# Nanobody replacements against a PilZ protein

The nanobody covered a patch of β-strands, bordered by loops and one side of a helix, on a putative type IV pilus assembly PilZ protein from Desulfobacterales. Structures and binding changes alike were predicted by computer rather than measured at the bench.

Target sequence: MRPDERRKYPRIKTDNLMSYACTDDTGQELNQGIGTALDISQGGLLLESHSPIEAKKILLTFIDPDNEFFEINGEIAYCKEIKTGMFQTGIRFSENNKNIRKAIVSIVKTYNVQKQSEK

Starting nanobody: QVQLQESGGGLVQAGGSLRLSCAASGHTSSISAVGWFRQAPGKEREFVGAIIWATGATSYADSVKDRFTISRDNAKNTVYLEMNNLKPEDTAVYYCAATTASYGSLTDPEGYDYWGQGTQVTVSS

Here is the predicted structure of the unmutated complex.
């Protein structure tokens, strides 16, 4: 047992729309697209998309209902095709800061509003 | 409310190109994303691709990837579907749709609040 093991921040279910962009070491865009965040925690995000994401680094962006812009930098841990034309990508966040906490709060608010509207 | 109107459909030979337009009017500032769908006779409505209104990010169905391109003109509140290397199996009525939600699936027609009337694309061999 590792003596310094900490509780993970809980993963919160969501279906928030995300724009993403990946770049190479020279800053040239390799890939861009749209996905849906299936869950999020302070440490990472599970993204579902219709294209494979073959890169090491990814920039996720979204705009909340109040037009506030959020950016999250991450590293791709894995990308798996779950069925033909559908991919799930595990993303670890490069930053652990207030920006990520603000993004999570925004996603939770959107999810709670969504659930009340989907009767 | 948001109103959508498609244009640009028609008859084209296989290998040819068409550009469809989706003009949005009304409360266009509320649009989160625009999707393109198509429906061939006797088949279910099929996702073609989508664009996030604010960021310009795009996504496509595998069947049209690398042949179709979605773009927008912010000044005209218009989204385009540029279709290249058209095939007979691309024959369908093409619809644009808009959602005001920042969540959900862009590939599911039920996630879209507003729909255009459709435009016919016919690709002859």
């Amino acid at each position: 047992m590792r003596p310094d093991e900490r509780r993970k921040y809980p993963r919160i279910k969501t279906d928030n729309l995300m724009s993403y962009a990946c770049t190479d070491d020279t800053g040239q865009e390799l890939n861009q697209g749209i996905g849906t965040a299936l869950d999020i925690s302070q440490g990472g995000l599970l993204l579902e998309s219709h294209s494979p994401i073959e890169a090491k680094k990814i920039l996720l962006t979204f705009i909340d209902p109040d037009n506030e812009f959020f950016e999250i930098n991450g590293e791709i841990a894995y990308c798996k095709e779950i069925k033909t034309g559908m991919f799930q990508t595990g993303i670890r966040f490069s930053e652990n800061n207030k920006n990520i906490r603000k993004a999570i709060v925004s996603i939770v608010k959107t999810y709670n509003v969504q659930k009340q509207s989907e009767k | 409310q948001v109103q959508l109107q498609e244009s640009g459909g028609g008859l084209v030979q296989a290998g040819g190109s068409l550009r469809l337009s989706c003009a949005a009017s009304g409360h266009t500032s509320s649009i989160s994303a625009v999707g393109w769908f198509r429906q061939a006779p006797g088949k279910e409505r099929e996702f073609v691709g989508a664009i996030i209104w604010a960021t310009g990010a795009t996504s496509y169905a595998d069947s049209v990837k690398d042949r179709f391109t979605i773009s927008r003109d912010n000044a005209k509140n218009t989204v385009y579907l540029e279709m290249n290397n058209l095939k007979p199996e691309d024959t369908a009525v093409y619809y644009c749709a808009a959602t005001t939600a920042s969540y959900g699936s862009l590939t599911d027609p039920e996630g879209y609040d507003y729909w255009g009337q459709g435009t016919q694309v016919t690709v002859s061999s």

Numbering runs sequentially along each chain, not by an antibody scheme. At the start, binder I52, S59 and L106 gathered around target I34, and binder T58 hydrogen-bonded to target Q32. In CDR3, S102 and G104 paired backbone to backbone with target L17 and D15, respectively. Each mutant was built from and compared with the incumbent, the best design so far. Residues are the binder's unless marked as the target's.

## Mutant 1

Replacing I with L at position 52 and Y with I at position 103 greatly reduced predicted binding. In CDR2, L52 kept target I34 and added target S19. In CDR3, I103 kept target D15 and Q114 and added target N16 and Y111. Touching more residues did not help, and the contacts left the loss unexplained.

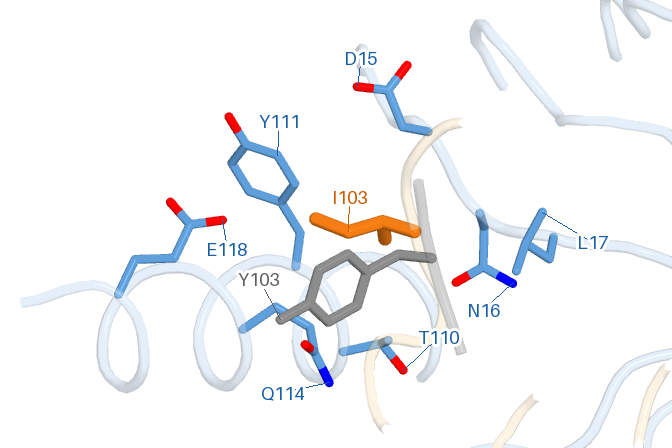
Y to I at position 103, with the old side chain gray, the new one orange, and target residues including D15, N16, Y111 and Q114 blue. In every panel, a dashed line is a polar contact in that particular model; some don't hold up in repeat predictions, and the text doesn't count them.

## Mutant 2

A to K at position 50, with T to G at position 58, was predicted to be strongly deleterious. No reliable pose emerged. In CDR2, A50 had only grazed target I34, while T58 had hydrogen-bonded to target Q32. A long, charged lysine may fit poorly beside isoleucine, and glycine lacks threonine's hydroxyl, so either could have been responsible.

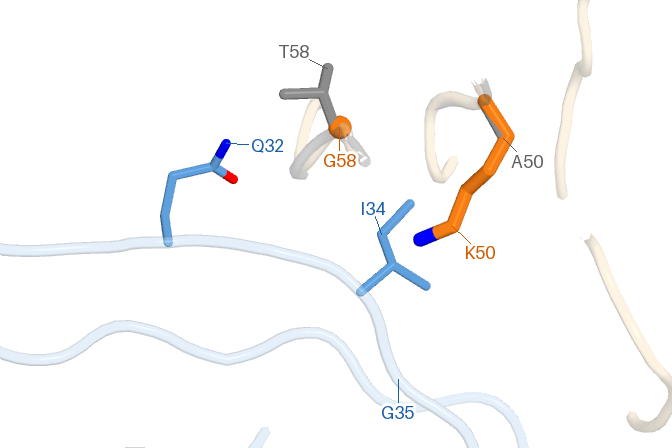
A to K at position 50 and T to G at position 58, overlaid on the earlier pose near target Q32, I34 and G35.

## Mutant 3

Predicted affinity fell sharply with A to Y at position 50 and G to A at position 104. The binder could not be placed with confidence. Tyrosine may have crowded target I34, or the added methyl may have disturbed the backbone hydrogen bonds from G104 to target D15 and T36.

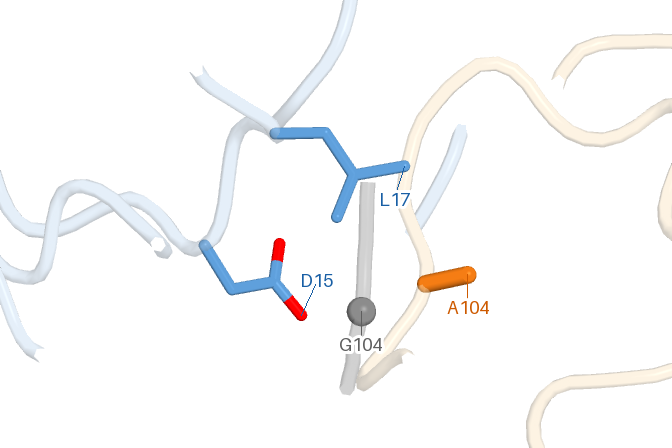
G to A at position 104, overlaid on the earlier pose near target D15 and L17.

## Mutant 4

On its own, G to L at position 104 reduced predicted binding. The binder took a different pose, in which L104 lay against target F69 and paired with its backbone, abandoning the bonds to target D15 and T36. The original arrangement probably depended on glycine's small size or backbone freedom.

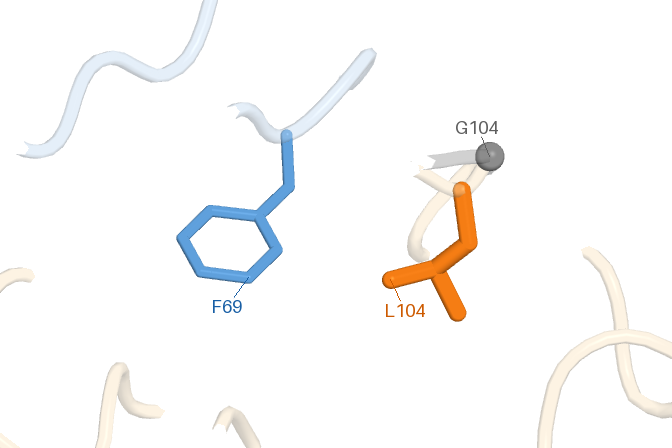
G to L at position 104 beside target F69, with the old binder overlaid on the new pose.

## Mutant 5

S to T at position 32 was predicted to be neutral. This CDR1 serine had only brushed target L17, whereas threonine met target E71 in a different pose. The new arrangement offered no computed advantage, and the starting design remained the incumbent.

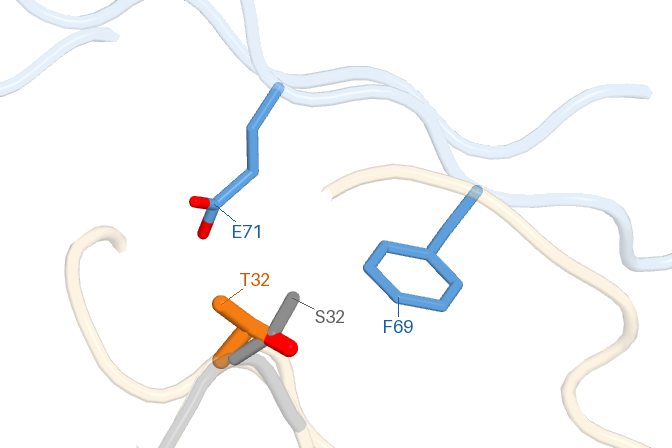
S to T at position 32 near target F69 and E71, with the old binder overlaid on the new pose.

## Mutant 6

S to M at position 59 improved predicted binding. Serine at this CDR2 site had rested against target I34, and methionine kept that contact while reaching target H50. Its longer, flexible side chain plausibly spanned the isoleucine and the histidine ring. This mutant became the incumbent.

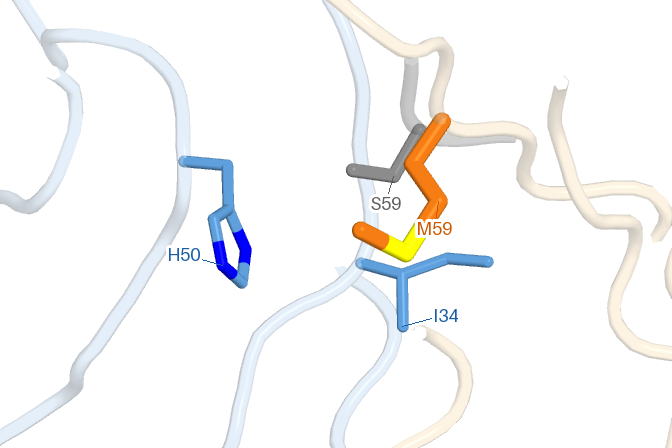
S to M at position 59 beside target I34 and H50.

## Mutant 7

Predicted binding was essentially unchanged by A to S at position 101. Both residues merely skimmed target L17 from CDR3, and the new hydroxyl found no steady partner on the target. The incumbent kept its alanine.

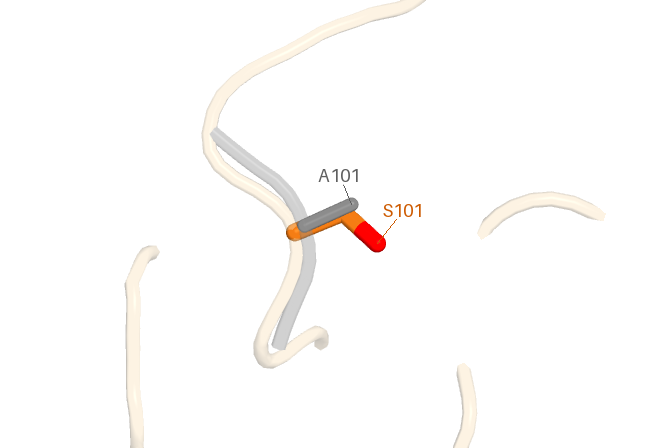
A to S at position 101, with no target residue near enough to be drawn.

## Mutant 8

Y to R at position 103, together with G to D at position 111, was expected to hurt badly. Y103 had lain against target D15, T110 and Q114. In a different pose, R103 formed a salt bridge with target E68 and touched target F70, N99 and K102, the last bringing two positive charges close. Neither residue at position 111 made steady target contact. The salt bridge apparently could not compensate for leaving the original site.

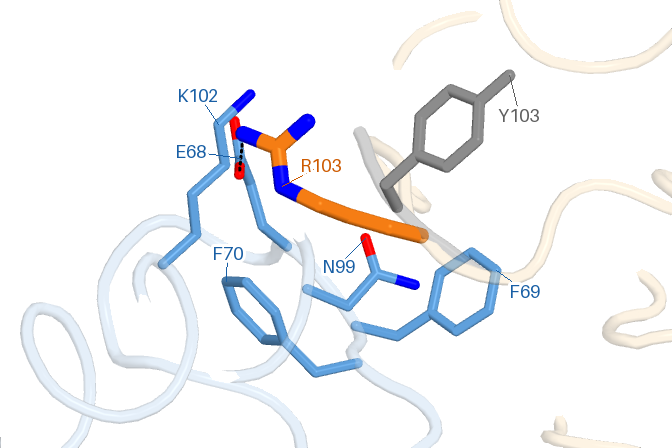
Y to R at position 103 near target E68, F70, N99 and K102, with the old binder overlaid on the new pose.

## Mutant 9

Predicted affinity decreased with T to A at position 107 and E to D at position 110. Both sites lay in CDR3. Position 107 made only glancing contact with target H50 before and after, and position 110 had no steady partner, so the contacts did not explain the decline.

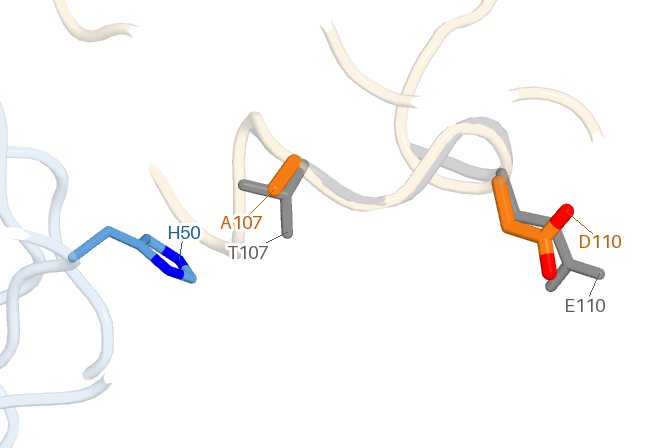
T to A at position 107 and E to D at position 110, shown with target H50.

## Mutant 10

Combining T to A at position 58 with L to F at position 106 greatly reduced predicted binding and left no trustworthy pose. Alanine removed the hydroxyl that had bonded to target Q32. L106 had nestled against target L17 and I34, where a rigid aromatic ring may have been too large. The two effects could not be separated.

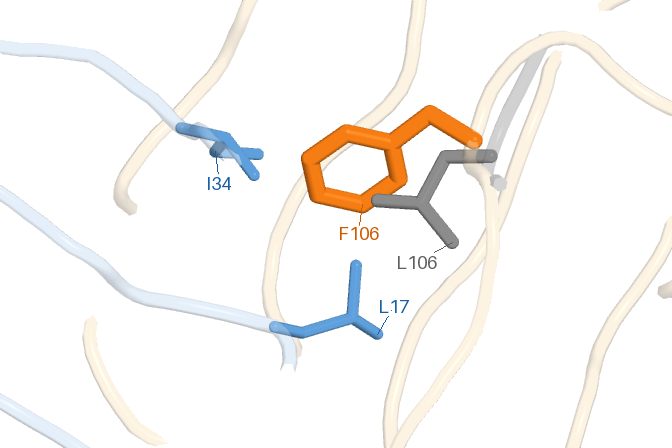
L to F at position 106, overlaid on the earlier pose near target L17 and I34.

## Mutant 11

Y to L at position 103, made alone, was predicted to be highly deleterious. The pose changed, and leucine settled on target F70 and N99 instead of tyrosine's partners, target D15, T110 and Q114. In this incumbent, the aromatic side chain seemed to help hold CDR3 against the target helix.

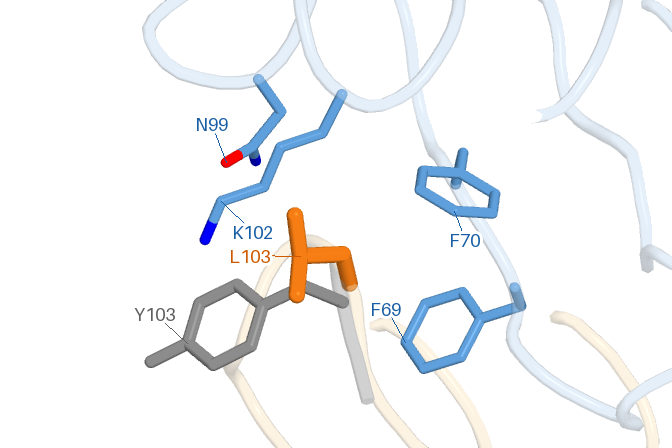
Y to L at position 103 near target F70 and N99, with the old binder overlaid on the new pose.

## Mutant 12

With M to D at position 59 and Y to L at position 103, predicted affinity increased. D59 kept methionine's contacts with target I34 and H50, added target G33, and hydrogen-bonded to target H50 and the backbone of target I34. L103 retained tyrosine's partners and added target N16 and Y111. Elsewhere, framework D62 gained a hydrogen bond to target S51, T55 and A57 let go of target S19, and T55 met target I63.

Only D59 distinguished this mutant from the previous one. Its directional hydrogen bonds may have secured the pose, letting leucine fit at the original site, although aspartate was never tried with tyrosine. Both replacements were carried forward.

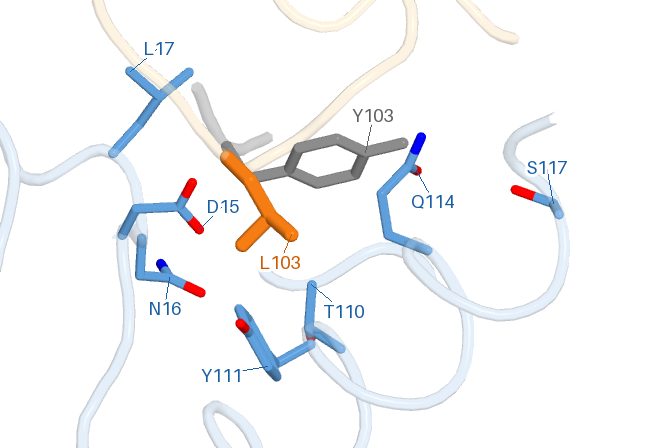
Y to L at position 103 among target D15, N16, T110, Y111 and Q114.

## Mutant 13

A to S at position 101, with S to L at position 102, was predicted to be beneficial. Where alanine had skimmed target L17, S101 hydrogen-bonded to target Q114. L102 preserved the backbone pairing with target L17, added a backbone bond to target Q114, and laid its side chain against target D64, P65 and T110. Meanwhile, L103 lost target T110.

Leucine plausibly filled space between the target's loop and helix. S101 had been neutral in an earlier incumbent, but its new bond may have contributed here. The pair entered the incumbent.

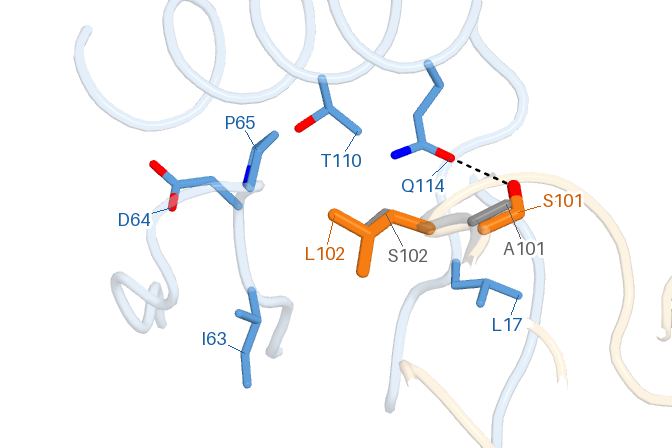
A to S at position 101 and S to L at position 102 near target L17, D64, P65, T110 and Q114.

## Mutant 14

S to F at position 105 and L to V at position 106 left predicted binding about the same. Serine had scarcely reached target L17 and T36, whereas F105 covered target T36, L38 and E48. The shorter V106 kept target I34 but lost target L17, and L103 regained target T110. Gains and losses may have cancelled, and neither replacement was kept.

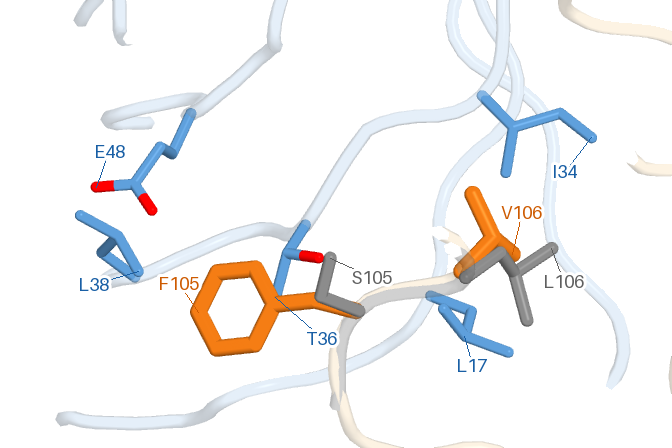
S to F at position 105 and L to V at position 106 near target L17, I34, T36, L38 and E48.

## Mutant 15

L to S at position 102, with G to A at position 104, was expected to hurt severely. S102 still bonded to target L17 and Q114 but gave up leucine's packing against target D64, P65 and T110. A104 kept the bond to target T36 but lost the backbone pairing with target D15. Although A54 gained contact with target I63, framework F47 and D62 lost target H50 and S51, respectively. Both replacements could have contributed.

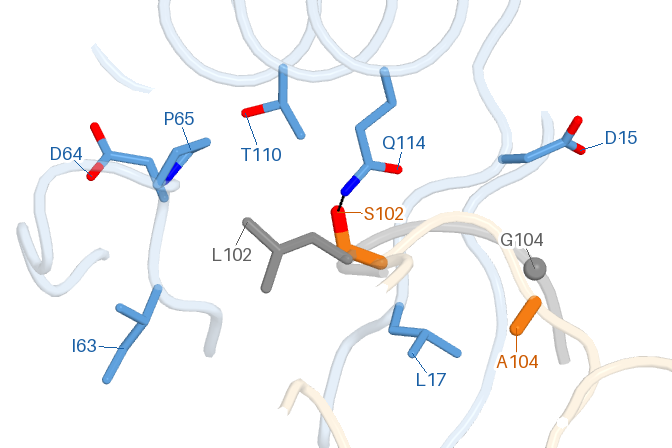
L to S at position 102 and G to A at position 104 near target D15, L17, D64, P65, T110 and Q114.

## Mutant 16

Predicted affinity dropped steeply with A to L at position 50 and A to V at position 54. The two CDR2 alanines had lightly touched target I34 and I63, respectively, and the mutant had no dependable pose. Light contact may not have meant spare room, even for hydrophobic side chains. The incumbent stood.

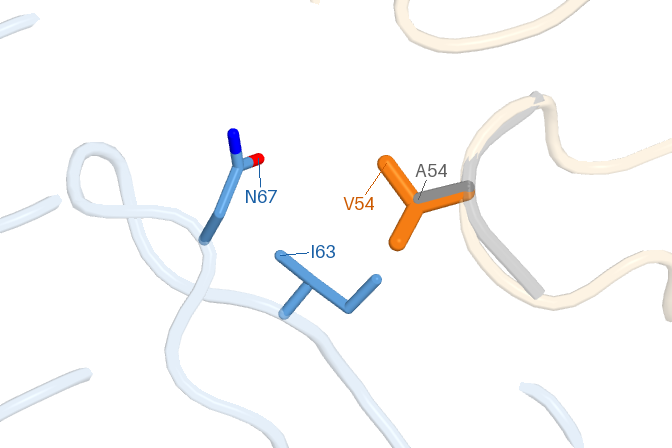
A to V at position 54, overlaid on the earlier pose near target I63 and N67.

## The final design

Mutant 13 was the best overall, carrying D59, S101, L102 and L103. Its predicted binding was greatly improved over the start, and its interface was modelled with confidence.

Final nanobody: QVQLQESGGGLVQAGGSLRLSCAASGHTSSISAVGWFRQAPGKEREFVGAIIWATGATDYADSVKDRFTISRDNAKNTVYLEMNNLKPEDTAVYYCAATTSLLGSLTDPEGYDYWGQGTQVTVSS

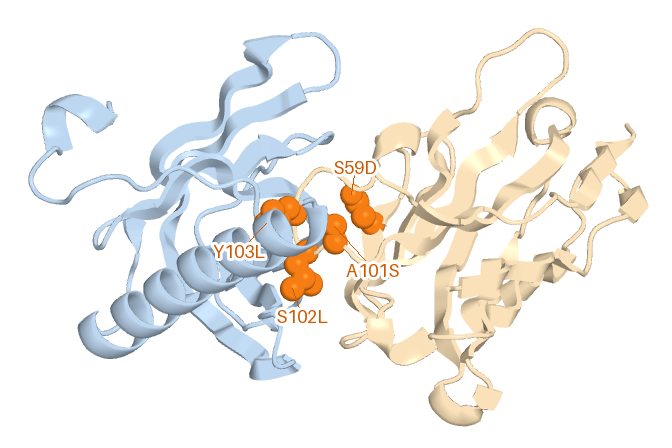
The final complex, with the target pale blue, the binder pale orange, and side chains that differ from the start as orange spheres.

## What this target wants from a binder

The predictions favored an aliphatic centre, with I52 and L106 on target I34 and L106 also on target L17, surrounded by hydrogen bonds. On one side, these came from threonine 58 facing target Q32, aspartate 59 facing target I34 and H50, and aspartate 62 facing target S51.

On the other side, they favored a CDR3 backbone paired with target D15 and L17, with glycine at position 104. Serine 101 and leucines 102 and 103 engaged the target helix, though leucine at 103 was favored only alongside D59.

The predictions argued against any side chain at position 104 among those tried, and against enlarging A50 or removing the T58 hydroxyl, although those last two changes were only tested with other replacements. No mutant that shifted the binder toward target F69 and F70 improved predicted binding.